# Changes to a minibinder against a bacterial cyclic nucleotide-binding protein

The target is a bacterial cyclic nucleotide-binding domain-containing protein.

Target sequence: MIESDYLKESEDLLQKLREIRTLKPFDESDLKAILSLSKIRKYEPGELIIEEGEFDRWIYFLISGKVRIVKLGKELNVLTRRGDIFGEMGTIDGSARSASVYAIDETLCLATDASFVGRLSGNDKIVFRCILYQVFAEILASRLRLTNRELVKAKKEIARLKAELSQ

Starting binder sequence: MSKEEMKAEENKIFGKQIEVYEEDLAEVEAELREAENSGSDDEEIEFYKAEIAGLKAAIRFLQNAMAQ

The predicted pose of the binder on its target:
């Protein structure tokens, strides 16, 4: 893992952050505030990013690359899109990490240390709270989409079985 | 900055977040209507319906946050 502060990164990083759809609501000064709370982390293929059972408070935004989420040795999900979020659940409730996260390929992340929430004031606190609510909104949307897809699949299987029983 | 001023600034950002979701929702709703009118298969139609449900849930969540 290679880590750097945003001040050491080029203006190119700010442009990449503007391309993240979930960050569109934030103007340039807000994005700079996000960066001041954040580290840029680069991972090699196969490198561990988050270890299941650890206690840390980083929330990650995928800038480039791909990650896989693994719980008890089983792959739960793969994140591939710029702006995808991971590491949020244990950070929010203070519990140990619920899954491990590995880089699949060369992966660049924006890592935000939520443990600084209590030390934030003014605009930085406002921006950080809005980031957390964005994280929650994305998680809710994703889980509802998954649940709806599974419901449709289940209904189709029931209809198929009923048709077979009629013949 | 007072609590009221902080909430007002916070709500400005929440409002912008909702606008992004509303734009996405309108786009997917138009795609669903086009798919339904062209006789697209059930899988494509259900994909759009699931997207719409998720976007609506995100909007409701943020609207509730604004009301707090």
């Amino acid at each position: 893992m290679i880590e750097s502060d945003y001040l050491k990164e080029s203006e190119d990083l700010l442009q990449k952050l503007r391309e993240i759809r979930t960050l569109k609501p934030f103007d340039e000064s807000d994005l700079k505030a996000i960066l001041s709370l954040s580290k840029i982390r680069k991972y090699e293929p196969g490198e561990l990013i988050i270890e299941e059972g650890e206690f840390d408070r980083w929330i990650y935004f995928l800038i480039s690359g791909k990650v896989r989420i693994v719980k008890l040795g089983k792959e739960l999900n793969v994140l591939t899109r710029r702006g995808d979020i991971f590491g949020e659940m244990g950070t929010i409730d203070g519990s140990a990490r619920s899954a491990s996260v590995y880089a699949i390929d060369e992966t660049l992340c924006l890592a935000t240390d939520a443990s600084f929430v209590g030390r934030l004031s003014g605009n930085d606190k406002i921006v950080f709270r809005c980031i957390l609510y964005q994280v929650f909104a994305e998680i809710l949307a994703s889980r509802l989409r998954l649940t709806n897809r599974e419901l449709v699949k289940a209904k189709k299987e029931i209809a198929r079985l009923k048709a077979e029983l009629s013949q | 900055m007072s609590k009221e001023e902080m909430k007002a600034e916070e709500n400005k950002i929440f409002g912008k977040q909702i606008e992004v979701y509303e734009e996405d929702l309108a786009e997917v709703e138009a795609e669903l209507r086009e798919a339904e009118n062209s006789g697209s298969d059930d899988e494509e139609i259900e994909f759009y319906k699931a997207e719409i449900a998720g976007l609506k849930a995100a909007i409701r969540f943020l609207q509730n946050a604004m009301a707090q």

All structures and binding outcomes described here come from computation rather than measurement.

## Trial 1: Glu51Arg/Ala58Pro

Q: In the binder's second helix, Glu51 forms salt bridges with target Arg145 and Arg149, and Ala58 rests on target Ala137. What happens with arginine and proline in their places?

A: The pair is predicted to impair binding severely, so the starting design stays the current lead. No reliable complex emerges. Charge repulsion and a helix disrupted by proline are both plausible causes.

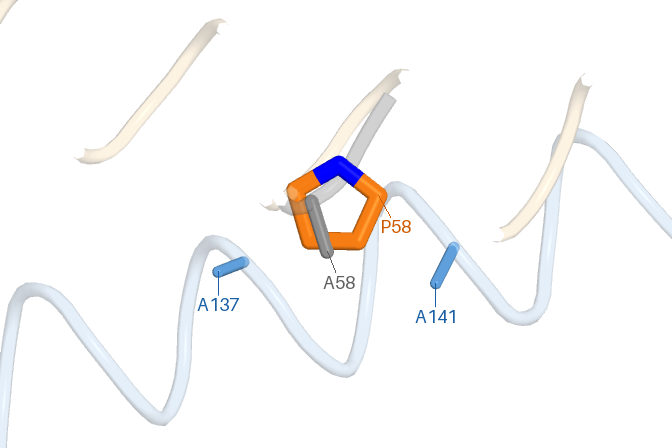
Ala58Pro near target Ala137 and Ala141, with the old side chain gray, the new one orange and target residues blue. Throughout, dashed lines are the polar contacts of just the one model drawn; the discussion ignores those that don't recur across predictions.

## Trial 2: Glu9Lys/Phe14Leu/Phe61Tyr

Q: On the binder's first helix, Glu9 touches target Ile126, and Phe14 meets target Cys130 and Tyr133. On the second, Phe61 lies against target Tyr133, Phe136, Ala137 and Leu140. How do lysine, leucine and tyrosine compare?

A: This design comes out ahead in the prediction and becomes the current lead. Lys9 adds a salt bridge to target Asp30 and a hydrogen bond to target Asn123. Leu14 retains target Tyr133, and Tyr61 keeps the same neighbors. The new charge pairing may explain the gain, though no change is isolated.

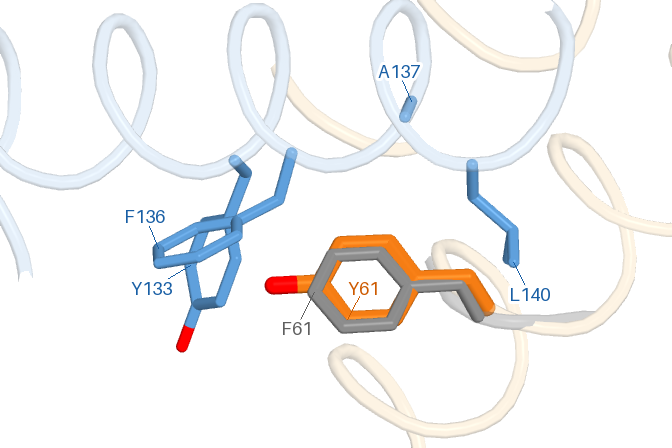
Phe61Tyr with target Tyr133, Phe136, Ala137 and Leu140.

## Trial 3: Glu10Asp/Glu46Asp

Q: The binder's first-helix Glu10 pairs with target Arg129 and hydrogen-bonds to target Tyr133, while second-helix Glu46 touches target Val152. What does shortening both acids do?

A: It puts the design far behind in the prediction. Asp10 keeps its salt bridge but loses target Tyr133, and Asp46 adds a bridge to target Lys156. Lost reach at position 10 may outweigh that addition, and aspartate also suits helices less well.

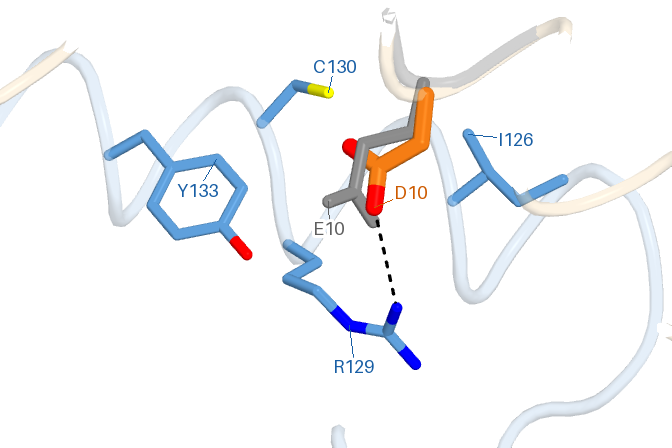
Glu10Asp with target Ile126, Arg129, Cys130 and Tyr133.

## Trial 4: Ala57Pro/Tyr61Glu

Q: Binder Ala57 touches target Leu140, part of the hydrophobic patch that binder Tyr61 covers one turn later. How do proline and glutamate fare here?

A: They are predicted to impair binding greatly, and the binder's placement becomes uncertain. Proline probably distorts the helix, while glutamate would put a charge against a nonpolar surface.

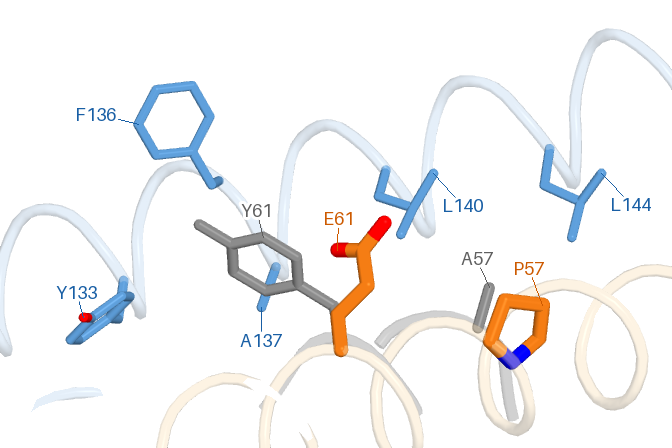
Ala57Pro/Tyr61Glu laid onto the earlier design's pose, with target Tyr133, Phe136, Ala137, Leu140 and Leu144.

## Trial 5: Ala50Ile/Glu51Phe

Q: Binder Ala50 grazes target Arg145, Asn148 and Arg149, and its neighbor Glu51 bridges both arginines. What follows if both become bulky and hydrophobic?

A: The variant comes out behind in the prediction. Neither new residue holds a steady contact with the target. The lost salt bridges are a likely cost on this polar stretch.

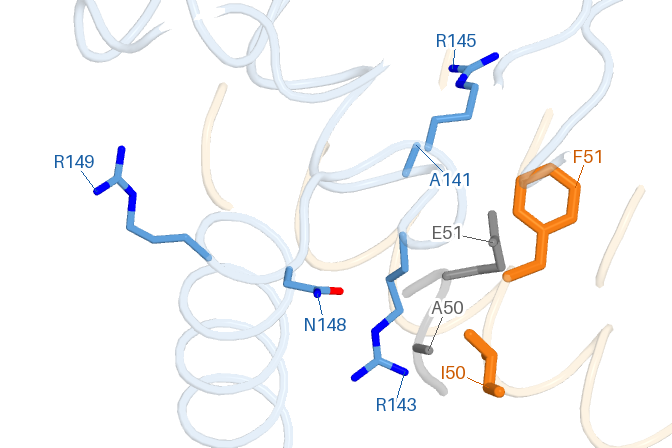
Ala50Ile/Glu51Phe with target Ala141, Arg143, Arg145, Asn148 and Arg149.

## Trial 6: Lys9Gln/Glu10Leu

Q: Binder Lys9 and Glu10 form salt bridges with target Asp30 and Arg129, respectively. What if both become neutral?

A: The prediction puts this design far behind, without a dependable bound arrangement. Neither replacement can form a salt bridge, which may matter, but this trial cannot divide the cost between them.

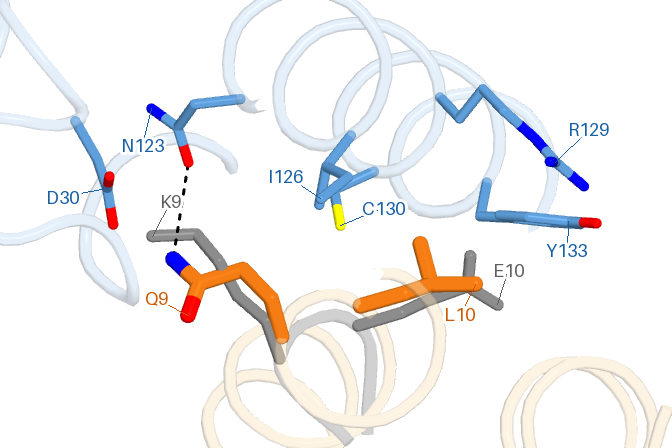
Lys9Gln/Glu10Leu with target Asp30, Asn123, Ile126, Arg129, Cys130 and Tyr133.

## Trial 7: Lys16Tyr/Ala50Pro/Leu62Ala

Q: The binder's first-helix Lys16 leans on target Pro25. In its second helix, Ala50 skims the surface around target Asn148, and Leu62 meets target Tyr133 and Ala137. What do tyrosine, proline and alanine bring?

A: Together they are predicted to impair binding sharply, leaving no trustworthy contacts to inspect. Proline within a helix and lost bulk at position 62 are the likeliest causes.

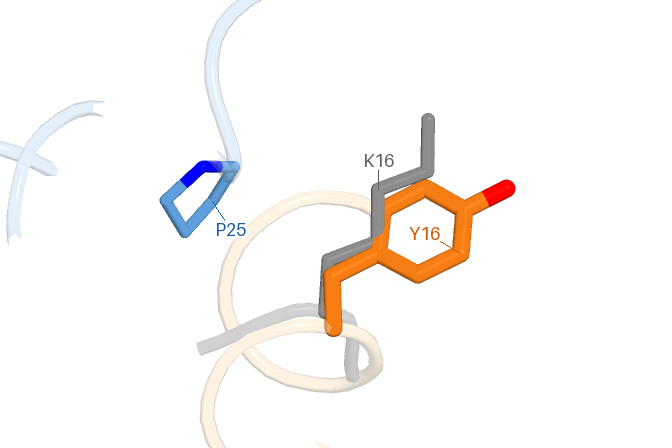
Lys16Tyr laid onto the earlier design's pose, beside target Pro25.

## Trial 8: Lys9Gln/Tyr61Phe

Q: Binder Lys9 contacts target Asp30, Asn123 and Ile126, and binder Tyr61 covers the hydrophobic patch. What happens without the former's charge and the latter's hydroxyl?

A: Predicted binding is about unchanged, and the current lead stays. Gln9 loses only the salt bridge, Phe61 covers the same patch, and binder Glu23 gains a bridge to target Arg21. Neither the charge nor the hydroxyl appears essential, which points toward Glu10Leu as the main cost in trial 6.

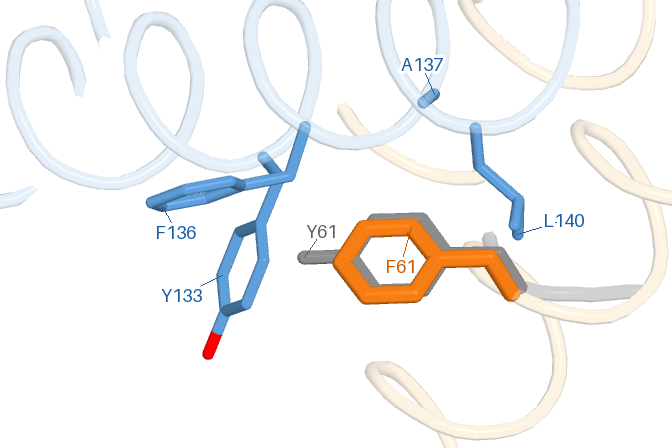
Tyr61Phe with target Tyr133, Phe136, Ala137 and Leu140.

## Trial 9: Tyr21Trp/Ala65Pro

Q: The binder's first-helix Tyr21 hydrogen-bonds to target Gln134 and Glu138. Ala65, late in its second helix, touches target Tyr133. How do tryptophan and proline compare?

A: They come out far behind in the prediction. Trp21 lies against target Ala137 and Glu138 without those hydrogen bonds, while Pro65 keeps its contact. Binder Gln17 also loses its bond to the backbone of target Cys130. The larger ring may shift the interface, or proline may strain the helix.

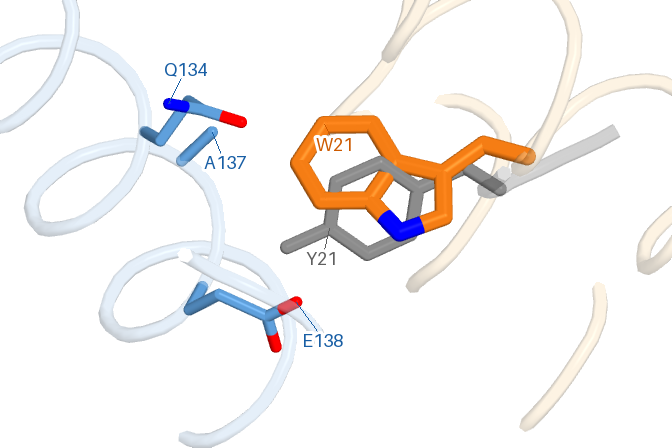
Tyr21Trp with target Gln134, Ala137 and Glu138.

## Trial 10: Met1Phe/Gln17Asn

Q: Met1, in the binder's opening loop, brushes target Ile126. First-helix Gln17 touches target Pro25 and hydrogen-bonds to target Gln134 and the Cys130 backbone. What do phenylalanine and asparagine do?

A: They are predicted to impair binding heavily. Phe1 only grazes target Asn123. Asn17 keeps target Pro25 and Gln134 but loses the backbone bond, suggesting that it is too short for this site.

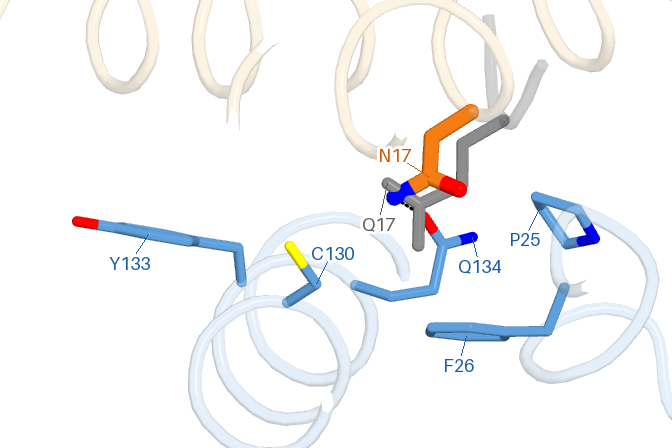
Gln17Asn with target Pro25, Phe26, Cys130, Tyr133 and Gln134.

## Trial 11: Ile13Val/Leu62Glu

Q: The binder's first-helix Ile13 sits against target Phe26 and Cys130, and its Leu62 against target Tyr133 and Ala137. What comes of trimming one and charging the other?

A: The design falls far behind in the prediction. Both new residues keep the same partners, so the contacts do not explain it. Partly burying glutamate's charge, or a looser fit with valine, could be responsible.

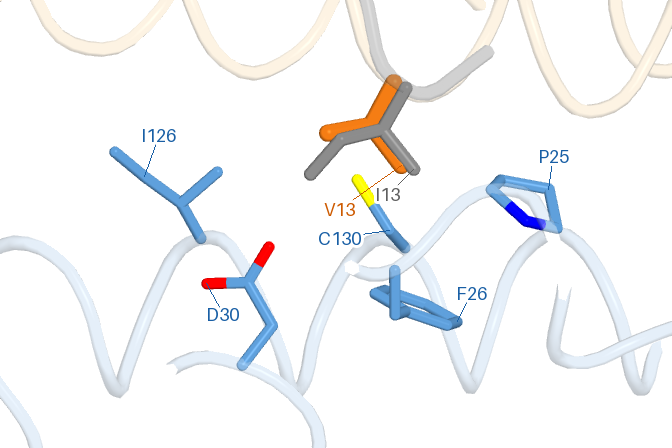
Ile13Val with target Pro25, Phe26, Asp30, Ile126 and Cys130.

## Trial 12: Tyr21Phe/Ala50Ser

Q: Binder Tyr21 hydrogen-bonds to target Gln134 and Glu138, while binder Ala50 scarcely reaches target Arg145, Asn148 and Arg149. What if the first loses a hydroxyl and the second gains one?

A: The pair is predicted to improve binding, and both changes enter the current lead. Phe21 rests against target Gln134, Ala137 and Glu138. Ser50 touches target Arg145 and hydrogen-bonds to target Asn148. A small polar residue seems to suit that surface, and the tyrosine's hydrogen bonds appear dispensable, though either change could supply the gain.

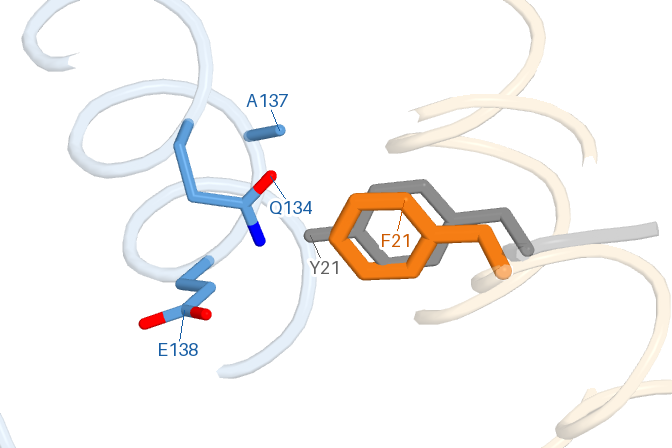
Tyr21Phe with target Gln134, Ala137 and Glu138.

## Trial 13: Lys9Gln/Gln17Met/Ala53Ile

Q: In the binder, Lys9 bonds to target Asp30 and Asn123, Gln17 bonds to target Cys130 and Gln134, and second-helix Ala53 lightly touches target Leu144. How do glutamine, methionine and isoleucine fare?

A: They come out about level in the prediction and are not kept. Those polar bonds disappear, but Met17 fits against target Pro25, Phe26, Cys130 and Gln134, and Ile53 settles onto target Leu144. Added nonpolar contact may offset the losses.

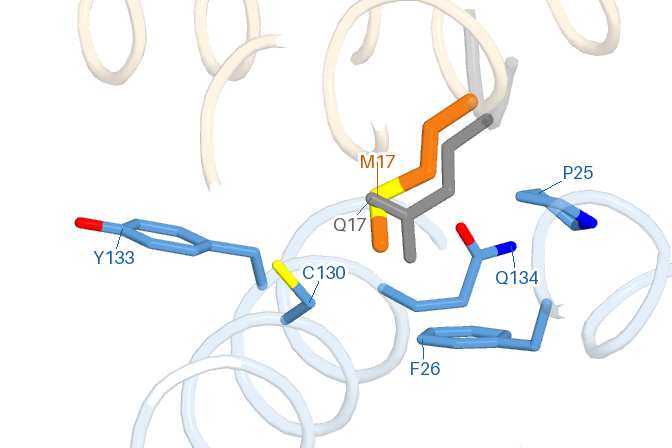
Gln17Met with target Pro25, Phe26, Cys130, Tyr133 and Gln134.

## Trial 14: Glu10Ile/Glu23Gln/Tyr61Ile

Q: On the binder's first helix, Glu10 pairs with target Arg129, and Glu23 with target Arg21 and Lys24. Binder Tyr61 covers the hydrophobic patch. What follows from neutralizing both acids and replacing the ring with isoleucine?

A: This is predicted to impair binding severely, and the complex is poorly defined. Lost salt bridges and thinner coverage of the patch could both contribute.

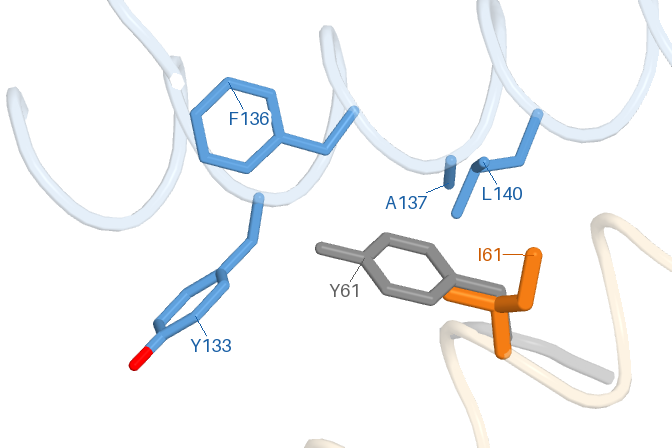
Tyr61Ile with target Tyr133, Phe136, Ala137 and Leu140.

## Trial 15: Leu14Phe/Glu23Ile/Leu62Pro

Q: Binder Leu14 and Leu62 both touch target Tyr133, while binder Glu23 bridges target Arg21 and Lys24. Where do these three changes leave the design?

A: It lands far behind in the prediction, with no settled position on the target. Phe14 was compatible with the starting interface, so proline in the second helix is a stronger suspect, although the lost acid may also count.

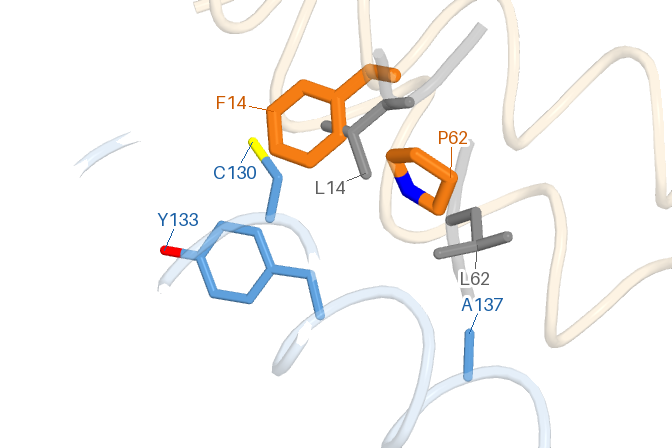
Leu14Phe/Leu62Pro with target Cys130, Tyr133 and Ala137.

## Trial 16: Lys9Gln/Gln17Arg/Phe47Tyr

Q: In the binder, Lys9 pairs with target Asp30, Gln17 bonds to target Cys130 and Gln134, and second-helix Phe47 lies along target Arg149. What results from glutamine, arginine and tyrosine?

A: The combination is predicted to impair binding greatly. It yields no credible bound structure, so contacts offer no explanation. Gln9 has been tolerated before, suggesting a cost from one of the other changes or from this particular mix.

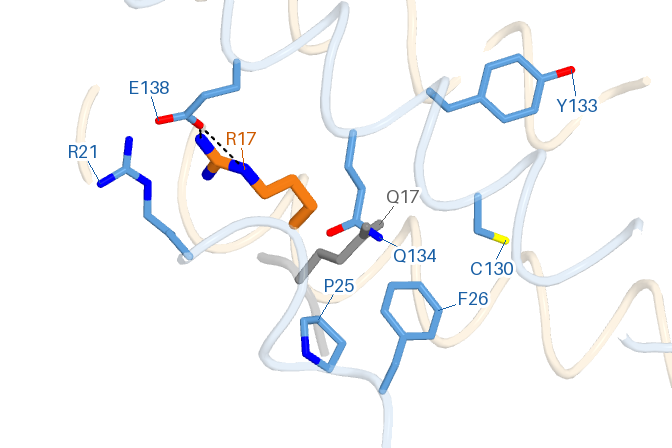
Gln17Arg with target Arg21, Pro25, Phe26, Cys130, Tyr133, Gln134 and Glu138.

## Trial 17: Gln17Arg/Val20Met

Q: Binder Gln17 contacts target Pro25, Cys130 and Gln134. One turn along, Val20 touches target Arg21, Lys24 and Pro25. How does arginine fare alongside methionine?

A: The pair comes out ahead in the prediction and joins the current lead. Arg17 gives up the Cys130 backbone bond but keeps target Gln134 and gains a salt bridge to target Glu138, despite lying near the like-charged target Arg21. Met20 keeps valine's partners. The new bridge and methionine's flexibility may both help. Given trial 16, arginine's value seems to depend on the accompanying changes.

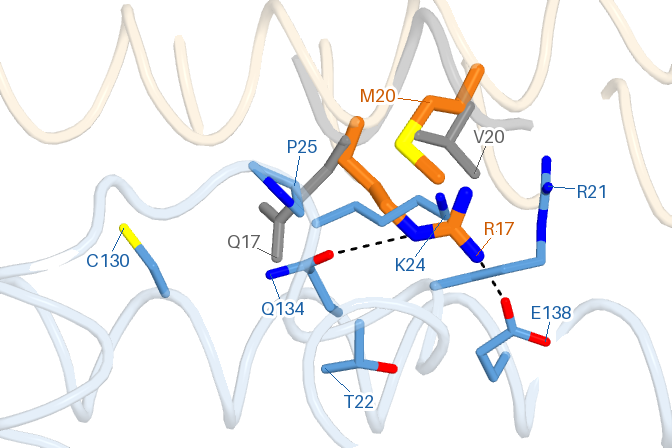
Gln17Arg/Val20Met with target Arg21, Thr22, Lys24, Pro25, Cys130, Gln134 and Glu138.

## Trial 18: Leu14Asn/Met20Thr

Q: Binder Leu14 now touches target Cys130 and Tyr133, and binder Met20 lies across target Arg21, Lys24 and Pro25. What if both become polar?

A: The changes are predicted to impair binding drastically, and the binder cannot be placed reliably. Both probably give up useful nonpolar contact, and both new residues favor helices less.

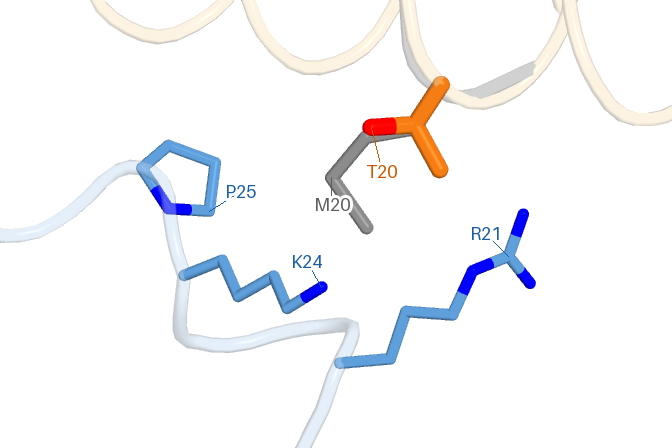
Met20Thr with target Arg21, Lys24 and Pro25.

## Trial 19: Glu51Lys/Leu62Asn

Q: Binder Glu51 bridges target Arg145 and Arg149, while binder Leu62 rests on target Tyr133 and Ala137. How do lysine and asparagine compare?

A: They come out far behind in the prediction. Lys51 merely brushes target Arg145, Asn62 hardly reaches leucine's partners, and binder Arg17 loses its bridge to target Glu138. Charge reversal and lost hydrophobic contact probably loosen the interface.

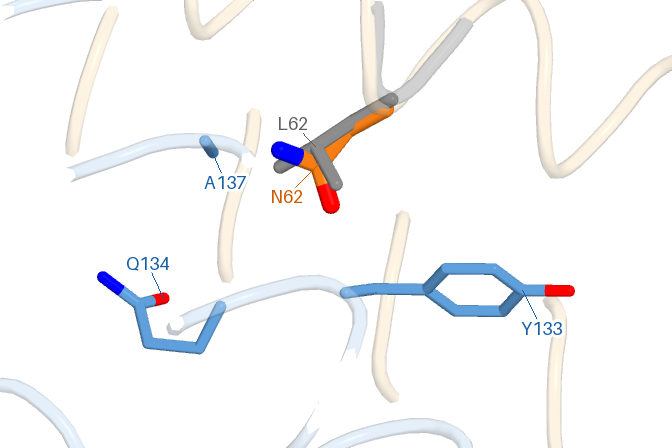
Leu62Asn with target Tyr133, Gln134 and Ala137.

## The final design

The best design is that of trial 17, carrying Glu9Lys/Phe14Leu/Gln17Arg/Val20Met/Tyr21Phe/Ala50Ser/Phe61Tyr. It comes out far ahead of the starting binder in the prediction.

Final binder sequence: MSKEEMKAKENKILGKRIEMFEEDLAEVEAELREAENSGSDDEEIEFYKSEIAGLKAAIRYLQNAMAQ

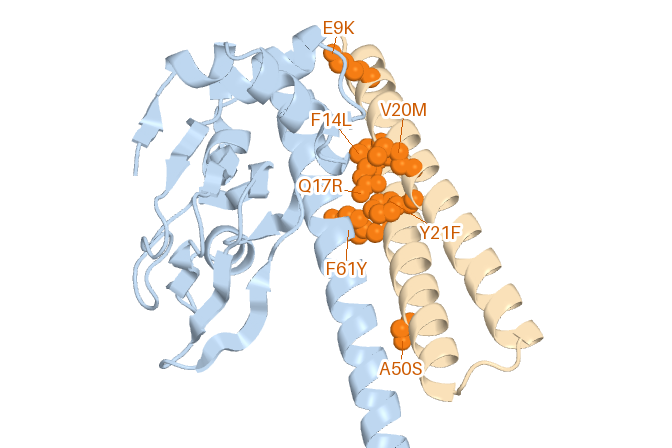
The whole final complex, with the target pale blue, the binder pale orange and side chains that differ from the start as orange spheres.

## What this target wants from a binder

The predictions favor two intact helices presenting a hydrophobic center. On the binder, that means tyrosine or phenylalanine at 61, against target Tyr133, Phe136, Ala137 and Leu140, supported by binder Ile13, Leu14, Met20, Phe21 and Leu62.

Around that center, they favor complementary polar groups: binder Glu10 for target Arg129, binder Glu51 for target Arg145 and Arg149, and a small hydrogen-bonding residue at 50 for target Asn148. Binder position 17 appears to need length, with arginine reaching target Glu138 in the design that also carries Lys9, Met20 and Phe47. Position 9 accepts glutamine in some combinations.

The predictions disfavor designs with proline in the second helix, polar residues at 14 or 62, a nonaromatic residue at 61, or a replacement for either Glu10 or Glu51. Because every trial combines changes, each of these single-position preferences remains an inference.